# Binder edits against aralkylamine N-acetyltransferase

The target is aralkylamine N-acetyltransferase from Phthiraptera.

Target sequence: MDDIVYGSIHPEMYNDVIQHLRYNFFADEPLNKSLHLCKPGQPHDELEEFSLSVLNQGDSFLGILESTGEVVGVVLNGIKAERCTKLYNDPKLQKIFDFLGGVDEDVEALNNYNVNSILELKILSVDMKFRGRGIAGRLYEITENFARKKGFQLMRADATALFSQRVFEKYGFTTLKEVSYNEYPSKEAPLFTVEPPHKSFKLMVKQLK

Starting minibinder: MELLYKKGFKLVKQVGNHFLFEKGDKAAIVLLDPERDDKLMNYITQEDAEKLKNAKTPEEYVELQDSLL

All structures and binding changes described here are computational predictions, not experimental observations.

## Trial 1: L3->F, D33->I, R36->Y, K39->D

Together, these edits make predicted binding much weaker, and the starting design remains the running best. The variant cannot be placed reliably, so only the old contacts offer clues. Binder D33 and R36 form salt bridges with target R138 and E141, respectively, and both lose their charge. Binder K39 pairs with target D3 and E66, which would probably repel an aspartate.

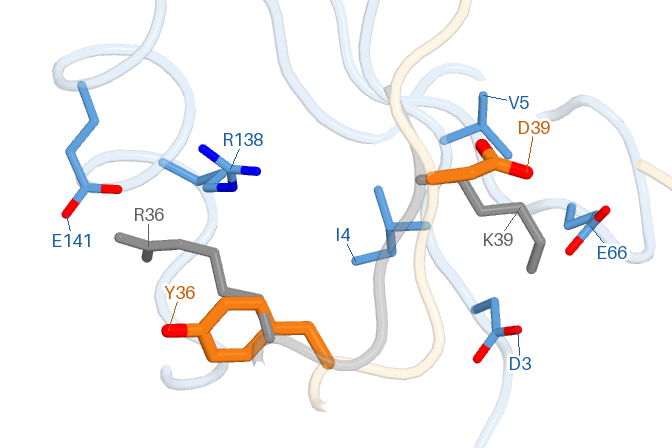
K39->D and R36->Y, overlaid on the earlier pose near target D3, E66, R138 and E141, with old side chains gray, new ones orange and target residues blue. Only one of the repeated predictions is pictured each time, with dashes for its possible hydrogen bonds; the description keeps to bonds found in a majority of the models.

## Trial 2: L3->Y, R36->M, L40->M, L69->F

If you make these edits, predicted binding goes down, so they are dropped. Binder Y3 lies against target I64 and G69, and binder M40 settles against target Y6 and I142. However, binder M36 cannot keep the arginine's salt bridge to target E141, a loss that may outweigh the added nonpolar contact.

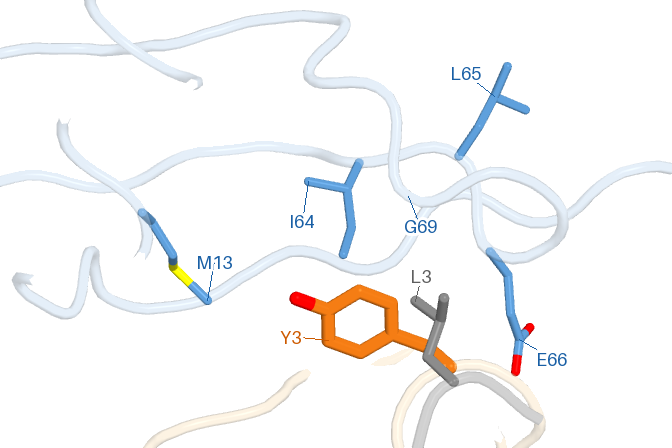
L3->Y beside target M13, I64, E66 and G69.

## Trial 3: L3->F, Y43->F

In the prediction, this variant seems to bind about as strongly as the running best, and it is not adopted. Binder residue 3 keeps target I64 and trades E66 for G69. Binder F43 meets target H10 and M13 as the tyrosine does, suggesting that the hydroxyl adds little here. A new salt bridge from binder K26 to target E12 brings no evident net gain.

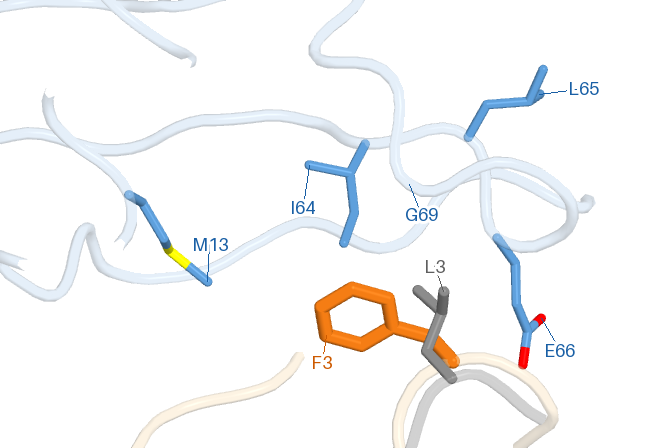
L3->F among target M13, I64, E66 and G69.

## Trial 4: M41->W, L69->E

This pair is flagged as probably binding far more loosely than the running best, and is discarded. No dependable complex emerges. Binder M41 sits in strand 4, hydrogen-bonding backbone to backbone with target Y6 and resting against V5. Tryptophan may be too bulky for this strand pairing, although the new charge at the binder's C-terminus, near target K149, could also matter.

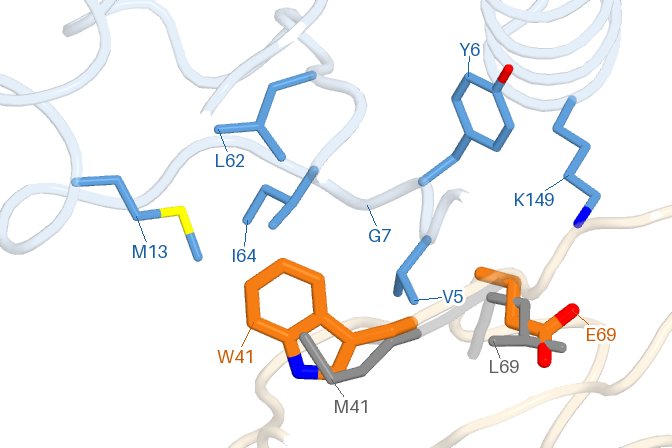
M41->W and L69->E with target V5, Y6, M13 and K149.

## Trial 5: E2->R, K39->Y

These edits make modelled binding much weaker, and neither is kept. The variant's placement is uncertain. In the running best, binder E2 hydrogen-bonds to target E66 through its backbone, which arginine could also do. The likelier cost is losing the charge of binder K39 beside target D3 and E66.

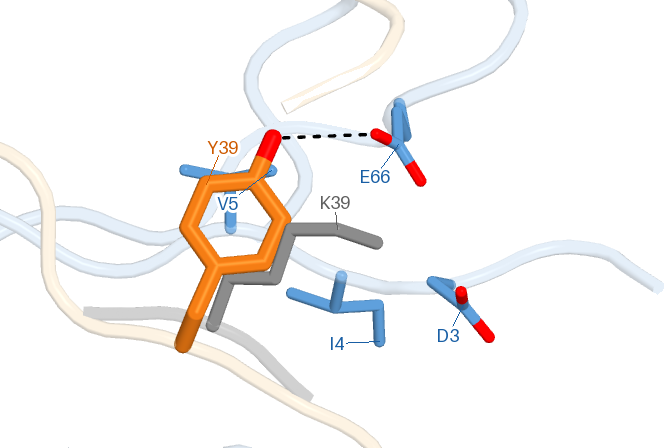
K39->Y near target D3, I4, V5 and E66.

## Trial 6: L3->F, D33->G, L40->I, N42->E

If you introduce this set, computed binding falls, and the running best stands. Binder I40 contacts target I142, while binder residue 42 shifts its hydrogen bonding from target H10 to S8. Glycine at binder position 33 gives up the salt bridge to target R138, and the unedited binder R36 loses target R138 and E141. Releasing this loop from the target helix plausibly costs more than the new contacts return.

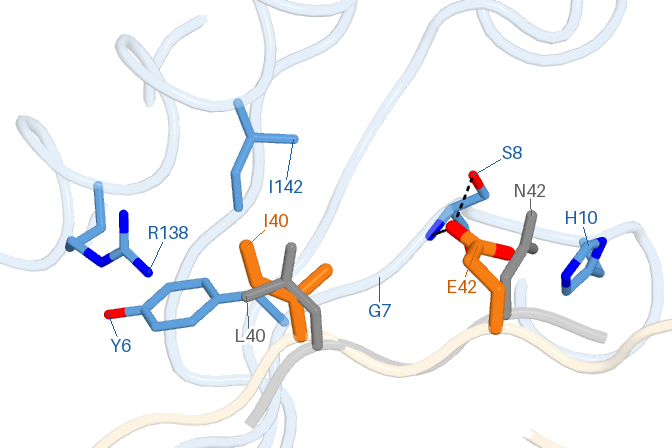
N42->E and L40->I with target Y6, S8, H10 and I142.

## Trial 7: R36->E, L69->F

It seems from the model that this variant binds far less strongly than the running best, so it is set aside. It has no well-defined binding position. Reversing the charge of binder R36 might suit target R138, but it also puts an acid beside its former partner, target E141, and among the binder's own acidic loop residues. Repulsion is a reasonable inference.

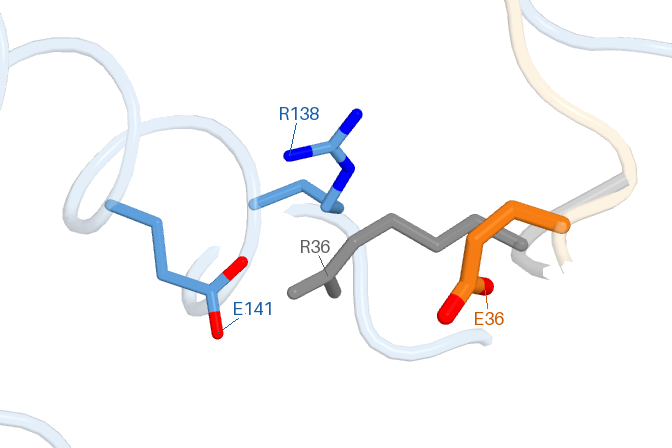
R36->E beside target R138 and E141.

## Trial 8: L3->F, L32->P, Y43->F, L69->M

The prediction flags this combination as probably tighter, and it becomes the running best. Binder F3, in helix 1, now nestles among target M13, D16, I64 and G69, a largely nonpolar patch suited to an aromatic ring. Binder M1 gains target V5 and I64, and binder E2 gains target T68, as both give up backbone hydrogen bonds to target E66.

Both phenylalanines also appear in trial 3 without benefit, so the gain seems to need L32->P, L69->M or both. Their contacts do not explain it: binder P32 has no lasting partner, and binder M69 only grazes target K149.

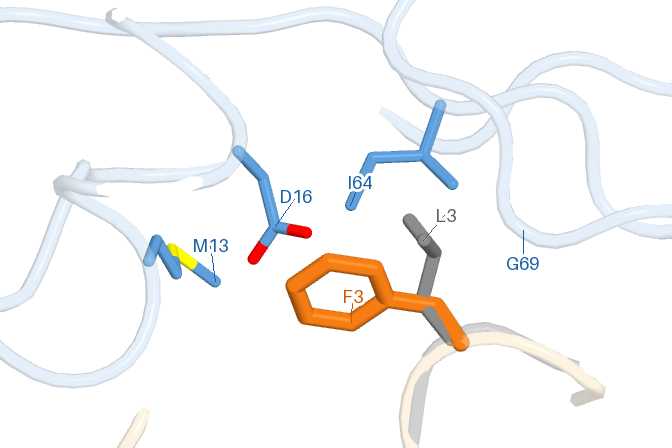
L3->F near target M13, D16, I64 and G69, with the old binder overlaid on the new pose.

## Trial 9: F3->D, K39->I

This pair makes predicted binding much weaker and is not carried forward. The model cannot settle on a complex, and either edit could be responsible. Aspartate at binder position 3 would bring a charge to target M13 and I64, close to the acidic D16. Isoleucine at binder position 39 cannot form the salt bridge to target E66.

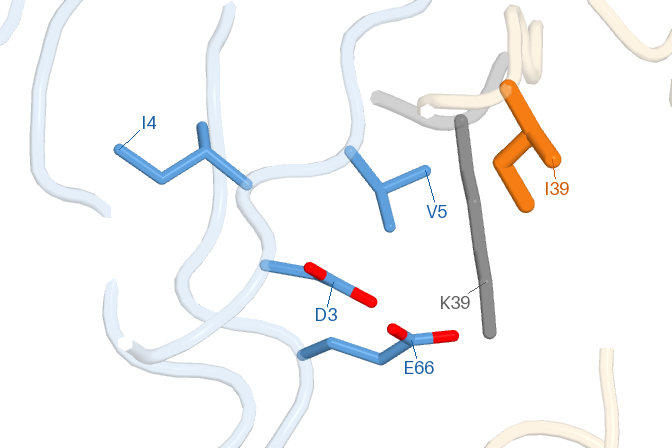
K39->I near target D3, I4, V5 and E66.

## Trial 10: V30->L, F43->Y

If you make these edits, expected binding drops sharply, and both are discarded. Locally, little looks amiss: binder Y43 retains target H10 and M13, and binder L30 reaches target V5. Yet binder M1 loses target V5 and I64, and the N-terminus returns to backbone bonding with target E66. The larger leucine may displace binder M1, though the two edits are not tested separately.

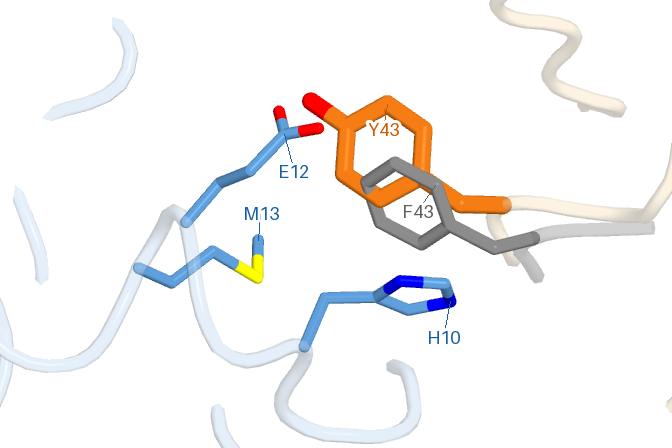
F43->Y beside target H10, E12 and M13.

## Trial 11: E2->L, K7->H, R36->H, K39->E

As modelled, this variant appears to bind far less strongly than the running best, which stays in place. Its bound arrangement is unresolved. Histidine is mostly neutral, so it probably cannot sustain the salt bridges from binder K7 to target D16 and from binder R36 to target E141. Binder E39 would also face a like charge in target E66.

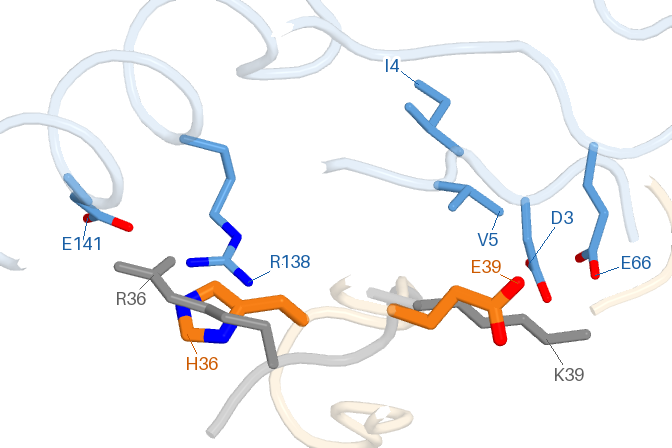
K39->E and R36->H with target D3, E66, R138 and E141.

## Trial 12: K6->A, D38->P

These edits are flagged as probably giving a much looser complex, and are dropped. No trustworthy placement is found. Alanine removes the hydrogen bond from binder K6 to the backbone of target T68. Binder D38 contacts target Y6 and pairs with R138; proline removes that charge and may distort the backbone leading into strand 4.

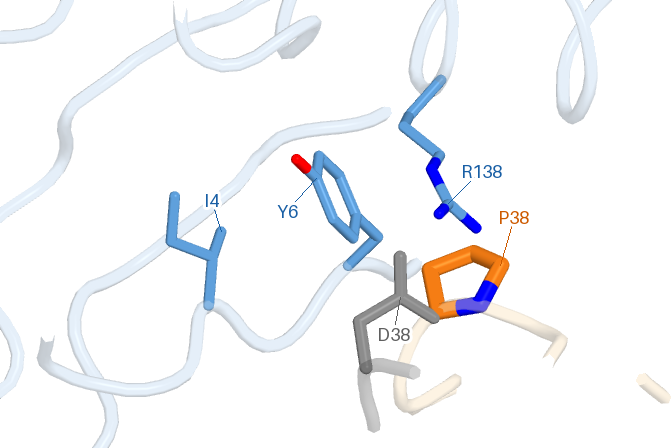
D38->P near target I4, Y6 and R138.

## Trial 13: D38->S, L64->I

These edits make predicted binding stronger, and both enter the running best. Binder S38 stays against target Y6 without the salt bridge to target R138, which binder E35 now touches. Binder I64, in helix 3, makes no persistent target contact. Serine may ease the crowding of negative charge in the binder's loop, though neither edit can be credited alone. Since the bridge appears dispensable, the decline in trial 12 more likely reflects proline's geometry or the loss of binder K6.

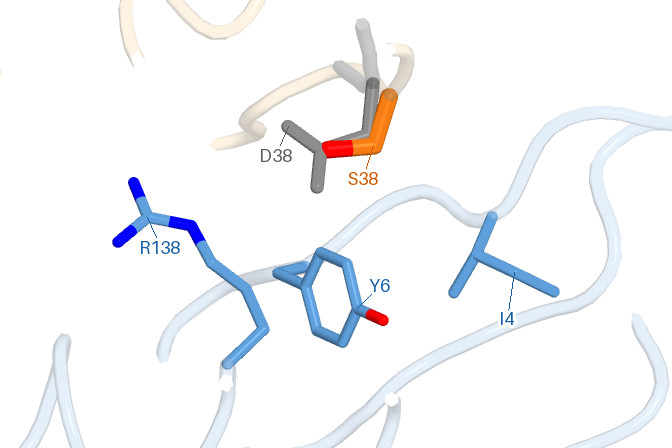
D38->S near target I4, Y6 and R138.

## Trial 14: M1->E, E2->I, E35->R, S38->Q

If you apply this set, computed binding goes down steeply, so none of it is retained. Binder E1 only skims target V5 and I64, nonpolar residues that presumably prefer methionine. Binder residue 35 loses target R138, consistent with repulsion between arginines. Binder Q38 still touches target Y6, but neighbouring K39 loses its salt bridge to target D3 and its backbone pairing with target I4.

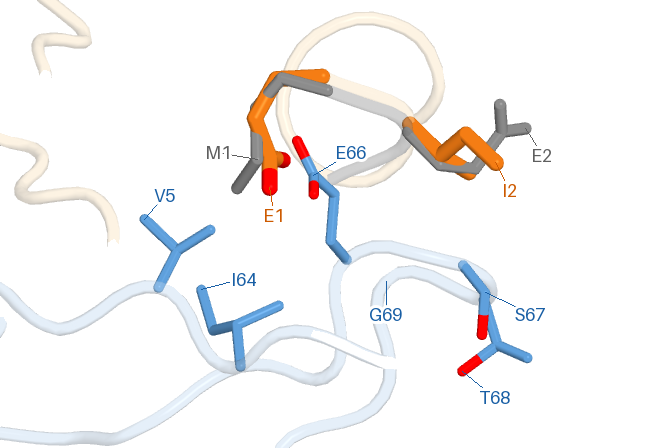
E2->I and M1->E with target V5, I64, S67 and T68.

## Trial 15: K6->A, R36->Y, S38->E, M41->R

The prediction suggests that this variant binds far less strongly than the running best, and it is set aside. Its position on the target is unclear. The edits remove the side chains that bond to target T68 and E141, and return an acid to the binder's loop. Binder R41 would also bring bulk and charge to the strand paired with target Y6. Any of these may contribute.

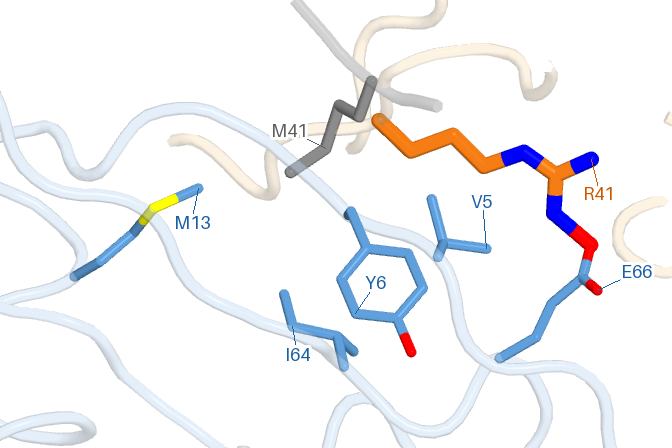
M41->R among target V5, Y6, M13 and I64.

## Trial 16: K39->V, F43->L

The model flags this pair as probably far looser than the running best, and it is not kept. Binder V39 preserves backbone pairing with target I4 and Y6 but lacks the salt bridges to D3 and E66. Binder L43 reaches target H10 but no longer M13. The binder shifts, and its M1 leaves target V5 and I64. Strand pairing alone apparently cannot hold the earlier arrangement.

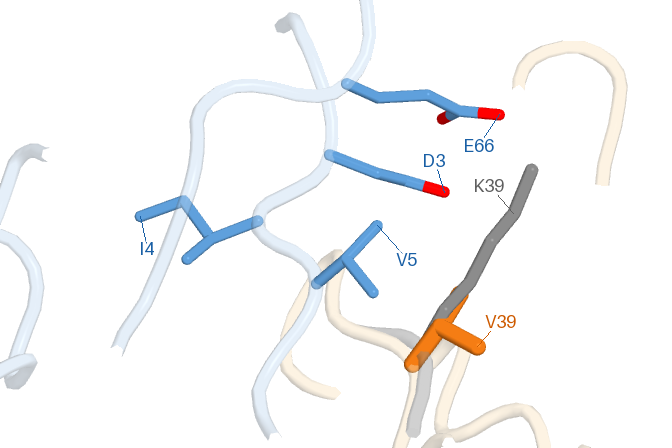
K39->V near target D3, I4, V5 and E66.

## The resulting design

The overall best comes from trial 13 and is predicted to bind far more strongly than the start. It carries L3->F, L32->P, D38->S, Y43->F, L64->I and L69->M.

Final sequence: MEFLYKKGFKLVKQVGNHFLFEKGDKAAIVLPDPERDSKLMNFITQEDAEKLKNAKTPEEYVEIQDSLM

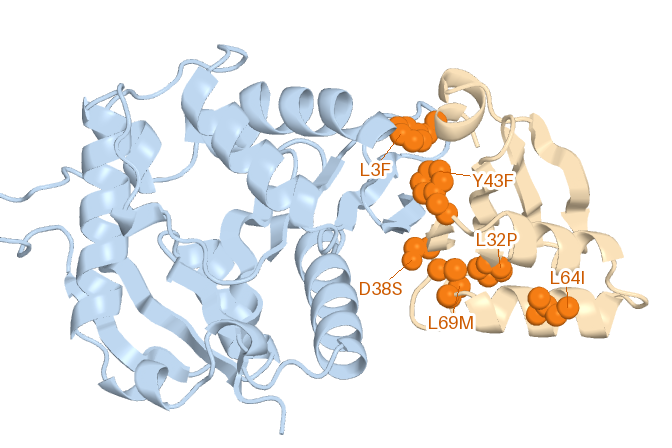
The whole final complex, with the target pale blue, the binder pale orange and side chains that differ from the start as orange spheres.

## What this target wants from a binder

The predictions favor a binder strand that pairs with target I4 and Y6 through positions 39 and 41. Lysine suits position 39, beside target D3 and E66, and methionine suits position 41. Nonpolar side chains surround this pairing: binder M1 against target V5 and I64, binder F3 against target M13, I64 and G69, and binder F43 against target H10 and M13.

Polar contacts complete the interface. Binder K6 and K7 engage target T68 and D16, while binder D33 and R36 pair with target R138 and E141. The best design also has a small polar residue at position 38 and proline at 32, though neither is tested alone.

Because every edit comes with others, the cautions are inferences. The predictions disfavor removing the positive charge at binder position 36 or 39, placing acids at 1 or 3, putting tryptophan or arginine at 41, and introducing proline at 38, just before the pairing strand.